The target was the CCL2-like lectin domain-containing protein from Pleurotus, or possibly one domain of it, and the binder was a 70-residue minibinder.

Target sequence: MVGHTSASASAMPNPGTYYIVNRVLSPAGQKLALTFNGERNTVTVTPLSSFHSQWCIRNYYDGATQSVSPASKSRLEIGMGPGTIRVLPPGAYVWTLRNTPSGATIQDGAVTVFWGLSDANIDQEVAFGDEDERGNQRWILIPV

Starting binder sequence: MTFYRLASAARLDGRWYRVDSELDEDTGSFSAEIALVDPDADLVPASPEAVEALRPRALEAMRRFVERGR

Folding the sequences together gives this model.
């Protein structure tokens, strides 16, 4: 290692149940929370008061990557749609979650794309994207 | 740790692929299973052309992941 790395074991979220809220608010100032819309459907953001906004984060393998499941249907996993995330039957879908000073990033296993929002609107689908330095690829993990 | 397994997303020619890769650090053995993610989020075998294009990218992504200590 040539310099300091800010990443460490403490940079990974602890396993647990969370609301997962985008750092960017809606135009009306509402918190945009990751929302379960049923099996095989895309994941969207809705105002935090949604019942379906609780997610179980578990360490996968030895803690290097994580799985994310709707708390109400913990057998399902967030997995890969074509450019979007979807809640799917188990398929060993793993994500790399890392705390940063500006919020958590959530990326594919090999850290090549980011979960993000193209717009900070209610019902916006969560999609994969290349790094975009705007804050809509940063998430606040609020323990339940 | 001598064995790594990752599930990653890759974009090629406007399509999305799931890339399941494994590296055995002791032997240097690398493998990648590559599938097209269709509109219903089902996994369809990738064409030989897509596999040829994505496998080197998958290997490079795995090497970077291992080097970063993730």

Every structure and every binding effect described here was computed; none was measured.

The first trial combined three swaps, V37P, D40N and A41L. After them, the binder was predicted to bind more loosely, and the starting design remained the incumbent. V37, on the third strand, had rested on the target's G81 and P82; P37 kept only G81. D40, in the following loop, lost its backbone hydrogen bond to the target's R40. A41, on the fourth strand, had lain against R86 and L88, whereas L41 only grazed R40. The lost contacts may explain the result, but the trial could not divide the blame.

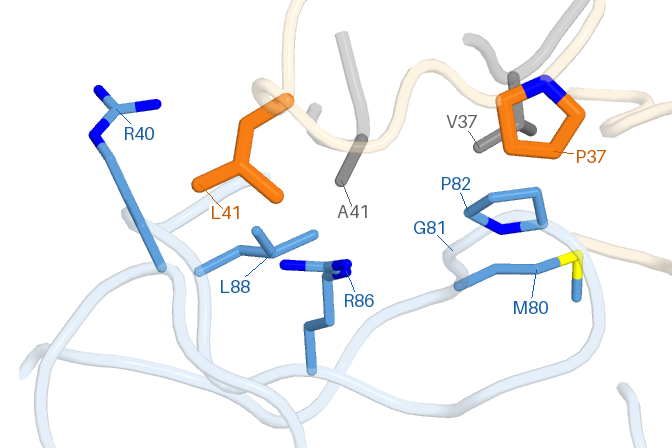
V37P and A41L on the binder, with the target's R40, M80, G81, P82, R86 and L88; the old side chains are gray, the new ones orange and the target's residues blue. Only one of the repeated predictions is pictured each time, with dashes for its possible hydrogen bonds; a bond that most other predictions lack is treated as absent in the text.

The next trial made one swap, W16Q, on the second strand. Applied to the incumbent, W16Q was predicted to disfavor binding strongly, so it was not kept. W16 had covered the target's P82, G83, V113 and F128 with a broad aromatic face. The model of the variant gave no dependable placement for Q16, so its new contacts could not be read. Glutamine is smaller and polar, and probably could not replace the tryptophan on this largely nonpolar patch.

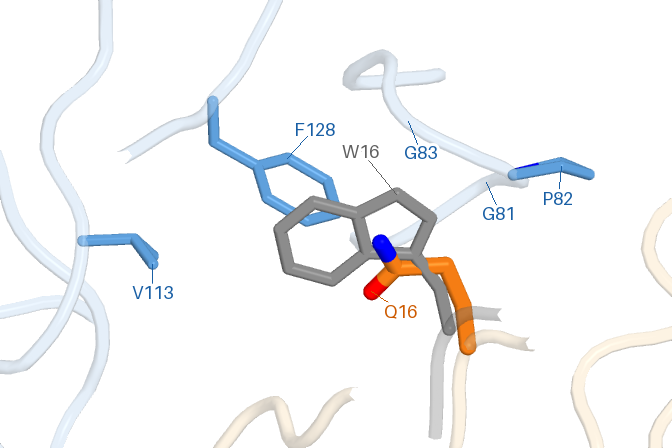
W16Q on the binder, with the target's G81, P82, G83, V113 and F128.

R70Q then changed the binder's last residue, in a loop. With R70Q introduced, the predicted affinity of the binder for the target held steady, and the incumbent stayed. Both R70 and Q70 made only slight contact with the target's A64 and R98. With so little touching on either side of the swap, losing the positive charge seems to have mattered little.

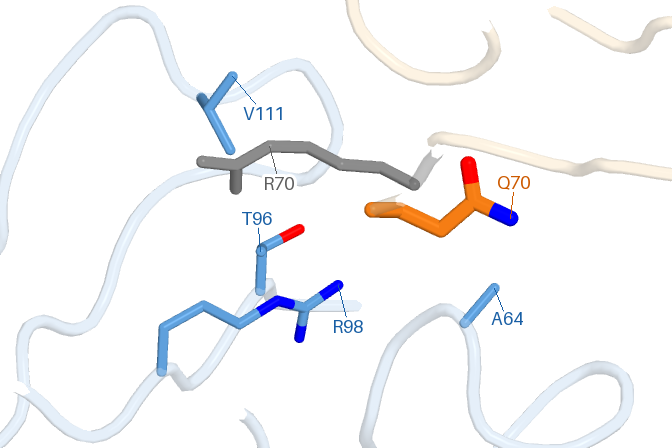
R70Q on the binder, with the target's A64, T96, R98 and V111.

S8I was made on the first strand. After S8I, the binder was predicted to bind more loosely, and the swap was dropped. The side chain of S8 had formed a hydrogen bond to the backbone of the target's A110; I8 rested against A110 instead. Elsewhere, the binder's R68 came close to the target's R98, which carries the same charge. The larger isoleucine may have suited this place poorly.

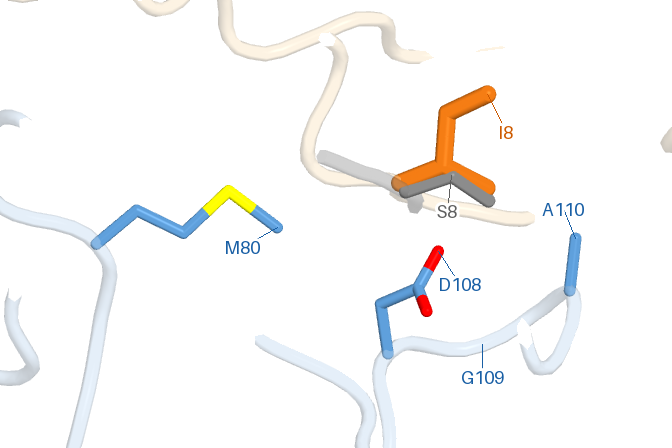
S8I on the binder, with the target's M80, D108, G109 and A110.

A9H came one residue further along the same strand. Applied to the incumbent, A9H was predicted to disfavor binding strongly, and it was not carried forward. A9 had fitted against the target's M80 and F128, while its backbone formed hydrogen bonds to D108 and T112. H9 still touched M80 and F128, and added V113, but those backbone bonds were gone. S8 also lost its bond to A110, and W16 its contact with F128. The bulk of histidine probably disturbed a place sized for a small residue.

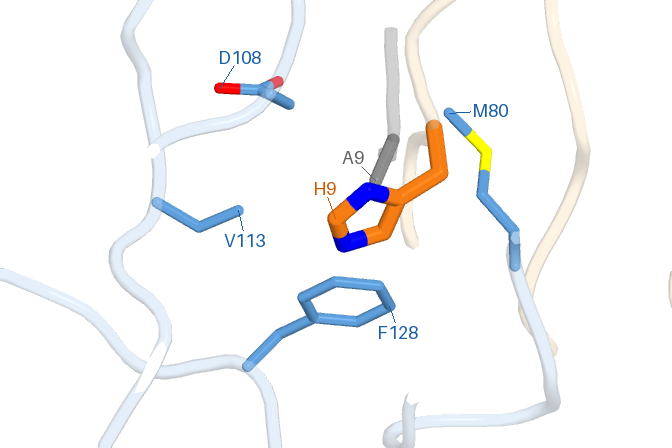
A9H on the binder, with the target's M80, D108, V113 and F128.

L43M was made on the fourth strand. With L43M introduced, the predicted affinity of the binder for the target fell sharply, leaving the incumbent in place. Neither L43 nor M43 made lasting contact with the target. The one recorded change was nearby, where A41 no longer rested on the target's R86. That alone hardly accounts for so large a drop.

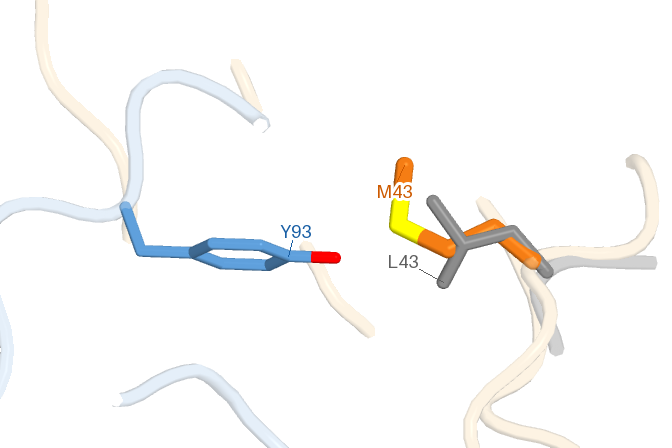
L43M on the binder, with the target's Y93.

L43Y tested the same position with an aromatic residue. After L43Y, the binder was predicted to bind much more loosely, and the incumbent was again unchanged. Y43, like L43, had no lasting contact with the target, so the contacts do not explain the loss. Perhaps leucine matters here to the binder's own packing, but the interface cannot show that.

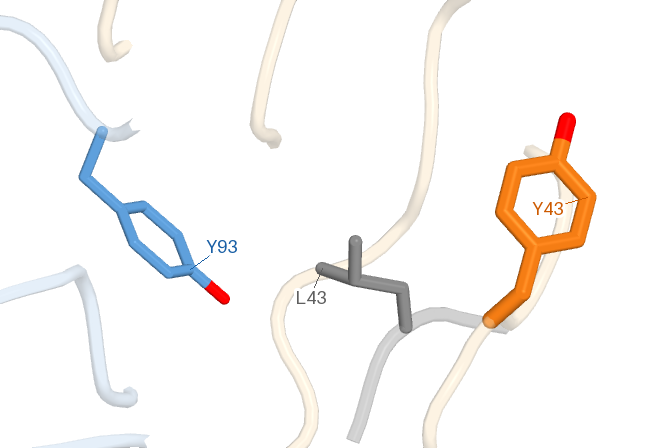
L43Y on the binder, with the target's Y93.

V37I returned to the third strand. Applied to the incumbent, V37I was predicted to favor binding, by a plain margin, and the design carrying I37 became the new incumbent. V37 had rested on the target's G81 and P82; I37 kept both and reached M80 as well. S8 also gained contact with D108. The slightly larger nonpolar side chain probably covered more of this nonpolar patch.

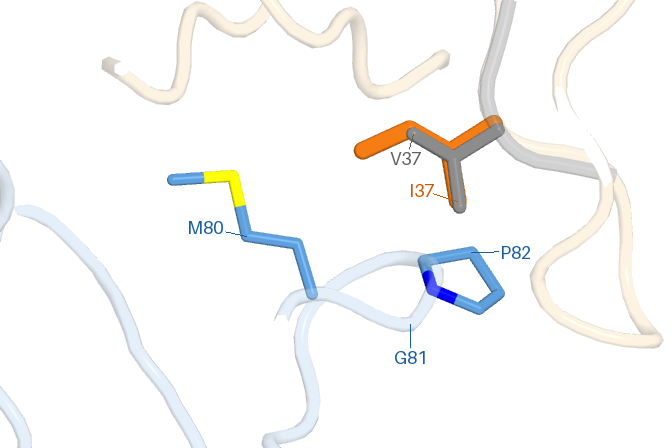
V37I on the binder, with the target's M80, G81 and P82.

F65Y was made on the binder's helix. With F65Y introduced, the predicted affinity of the binder for the target held steady, and the incumbent was kept. F65 had lain against the target's A64 and T65, while Y65 touched A64, G109 and V111 only lightly. R70 also lost its contact with A64. Tyrosine keeps the aromatic ring, which may be why these weaker contacts cost nothing noticeable.

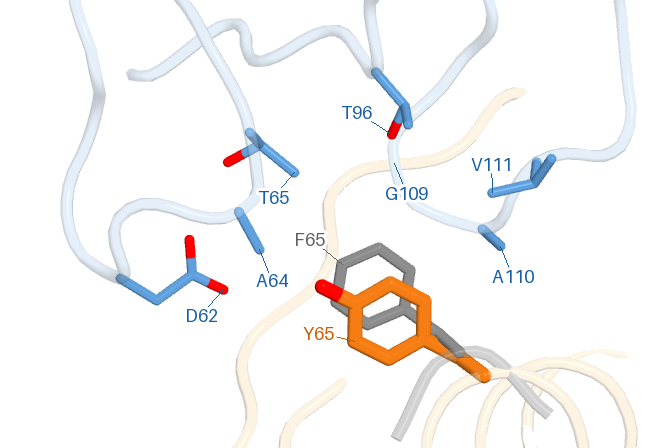
F65Y on the binder, with the target's D62, A64, T65, T96, G109, A110 and V111.

D42E lengthened an acidic side chain on the fourth strand. After D42E, the binder was predicted to bind about as before, so D42 stayed. D42 had formed a salt bridge with the target's R40, and E42 formed one too. The only recorded loss was the contact between R70 and the target's A64. Keeping the negative charge opposite R40 probably preserved what this position contributed.

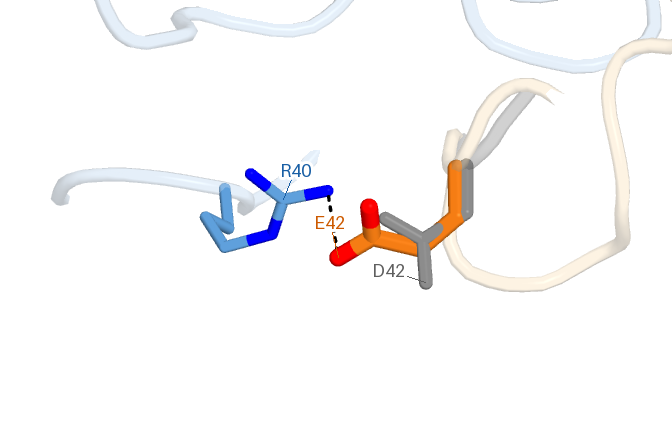
D42E on the binder, with the target's R40.

Three swaps then came together: L6F on the first strand, I37T on the third and A61W on the helix. Applied to the incumbent, the set was predicted to disfavor binding strongly, and none of it was retained. F6 kept the contacts of L6 with the target's G109 and A110. W61 rested on A110 and T112, which A61 had only brushed. T37 held G81 and P82 but lost M80, and S8 lost D108. The smaller, more polar threonine may have contributed, but no single swap can be blamed.

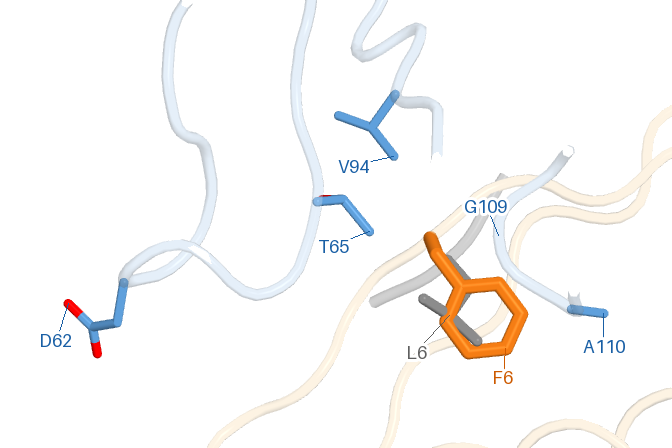
L6F on the binder, with the target's D62, T65, V94, G109 and A110.

A41V tested the fourth-strand alanine alone. With A41V introduced, the predicted affinity of the binder for the target fell, by a plain margin, and A41 was kept. A41 had rested on the target's R86 and L88; V41 made no lasting contact. Next to it, P39 lost its backbone hydrogen bond to R86, though it gained contact with P82, and R70 lost A64. Even valine's modest extra bulk may have been too much for close contact here.

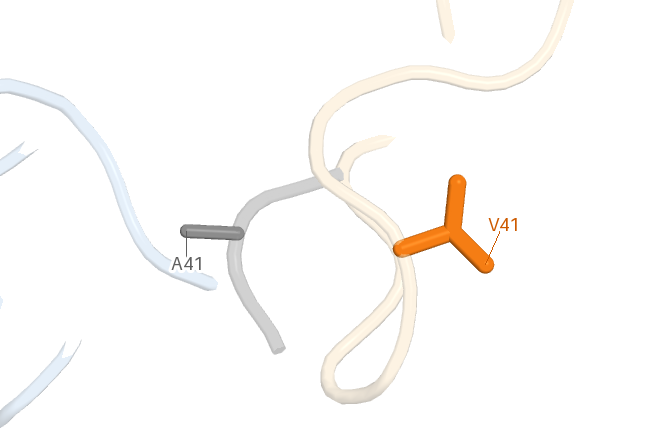
A41V, with the old binder laid onto the new pose; no target residue is close enough to be drawn.

A7L was made on the first strand. After A7L, the binder was predicted to bind more tightly, by a plain margin, and the design with both I37 and L7 became the incumbent. A7 had met the target through a backbone hydrogen bond with G109. L7 kept that bond and added side-chain contact with M80, Y93 and V94. L6 lost A110 and S8 lost D108. The larger nonpolar side chain probably gained more than those neighbours gave up.

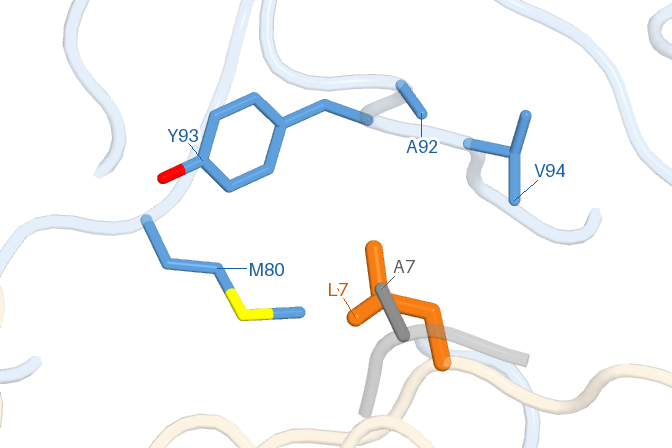
A7L on the binder, with the target's M80, A92, Y93 and V94.

F3I and S8A, both on the first strand, were then combined with F65R on the helix. Applied to the incumbent, the trio was predicted to favor binding, by a plain margin, and all three swaps were carried forward. Neither F3 nor I3 made lasting contact with the target. S8 gave up its side-chain hydrogen bond to A110, leaving A8 with light touches on M80, D108, G109 and A110. F65 exchanged its contact with A64 for a salt bridge between R65 and the target's D62. L6 regained A110, while L7 lost V94. The new pairing of opposite charges is a plausible source of the gain, but the trial did not isolate it.

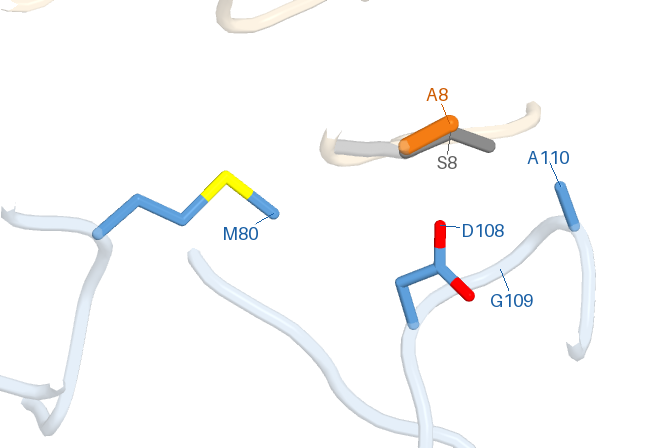
S8A on the binder, with the target's M80, D108, G109 and A110.

L6F, R18E and A41P were also tried as a set, on the first, second and fourth strands. With them introduced, the predicted affinity of the binder for the target fell sharply, and the incumbent stood. L6 had rested on the target's G109 and A110, and A41 on R86 and L88. R18 had lain against M80 and Y93, its side chain forming a hydrogen bond to the backbone of G91. The variant had no trustworthy modelled placement, so its contacts could not be compared. Reversing the charge at R18 may have hurt, but the three effects cannot be separated.

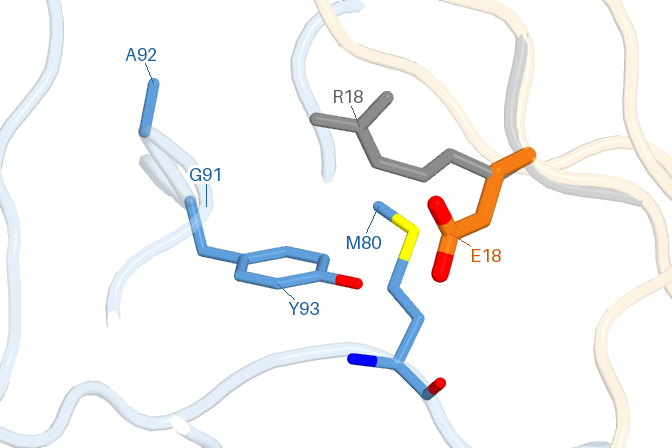
R18E, with the variant laid onto the earlier design's pose, and the target's M80, G91, A92 and Y93.

R70L revisited the end of the chain. After R70L, the binder was predicted to bind much more loosely, and R70 was retained. R70 had touched the target's A9, G63 and A64 only lightly, and L70 could not be placed reliably. Since glutamine had been tolerated here, on an earlier incumbent, the loss of polarity may matter more than the loss of charge.

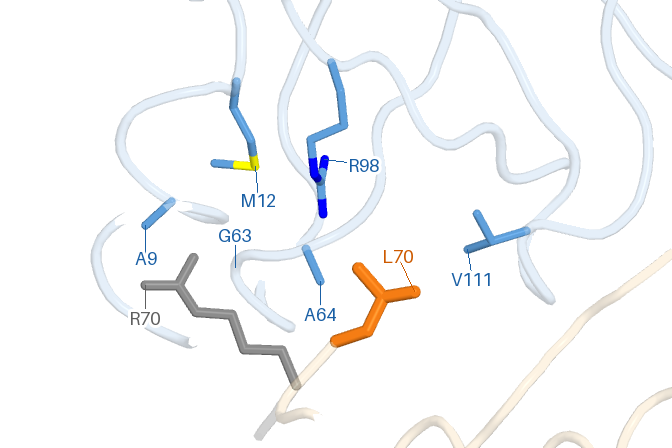
R70L on the binder, with the target's A9, M12, G63, A64, R98 and V111.

The overall best was therefore the incumbent carrying F3I, A7L, S8A, V37I and F65R, predicted to bind far more tightly than the starting design.

Final binder sequence: MTIYRLLAAARLDGRWYRVDSELDEDTGSFSAEIALIDPDADLVPASPEAVEALRPRALEAMRRRVERGR

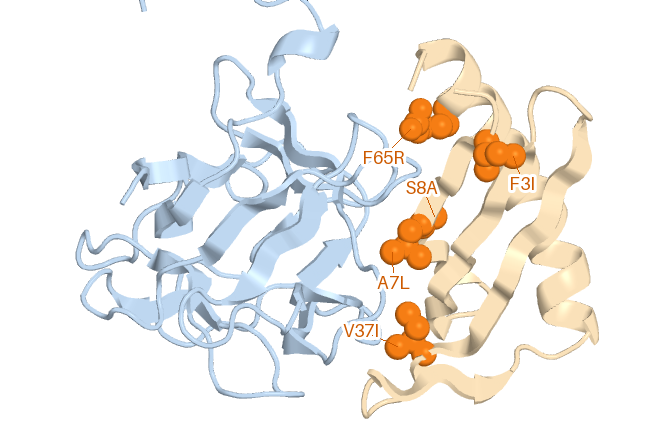
The whole final complex, with the target pale blue, the binder pale orange and the side chains that differ from the start shown as orange spheres.

For this target, the predictions favor a binder that covers the nonpolar surface around M80, P82, V113 and F128. W16 needs a broad aromatic side chain there, and the one polar replacement was heavily penalized. Position 37 favors a branched nonpolar residue, isoleucine over valine; proline and threonine appeared only in losing sets. Position 7 favors leucine, which reaches M80 and Y93 while the backbone bond to G109 remains.

Small residues are favored where the strands lie close to the target. A9 should not give way to histidine, nor A41 to valine; leucine and proline at 41 also lost, though only in company. At position 8, isoleucine was unfavorable, while alanine was accepted within a winning set.

Charge should match the target's own. An acidic residue at 42 suits R40, and either aspartate or glutamate serves. Arginine at 65 can pair with D62, although its separate value is unproven. R18 is best kept for its contacts with M80, Y93 and G91, but its reversal was never tested alone. R5, which bonds to Y60 and the backbone of A92, and R68, which bonds to the backbone of G109, were never varied, so their importance is only suggested by their contacts.

Two cautions lie outside the main contacts. L43 is best left alone, since both replacements were predicted to be costly for reasons the interface does not reveal. Position 70 appears to accept a polar residue but not leucine.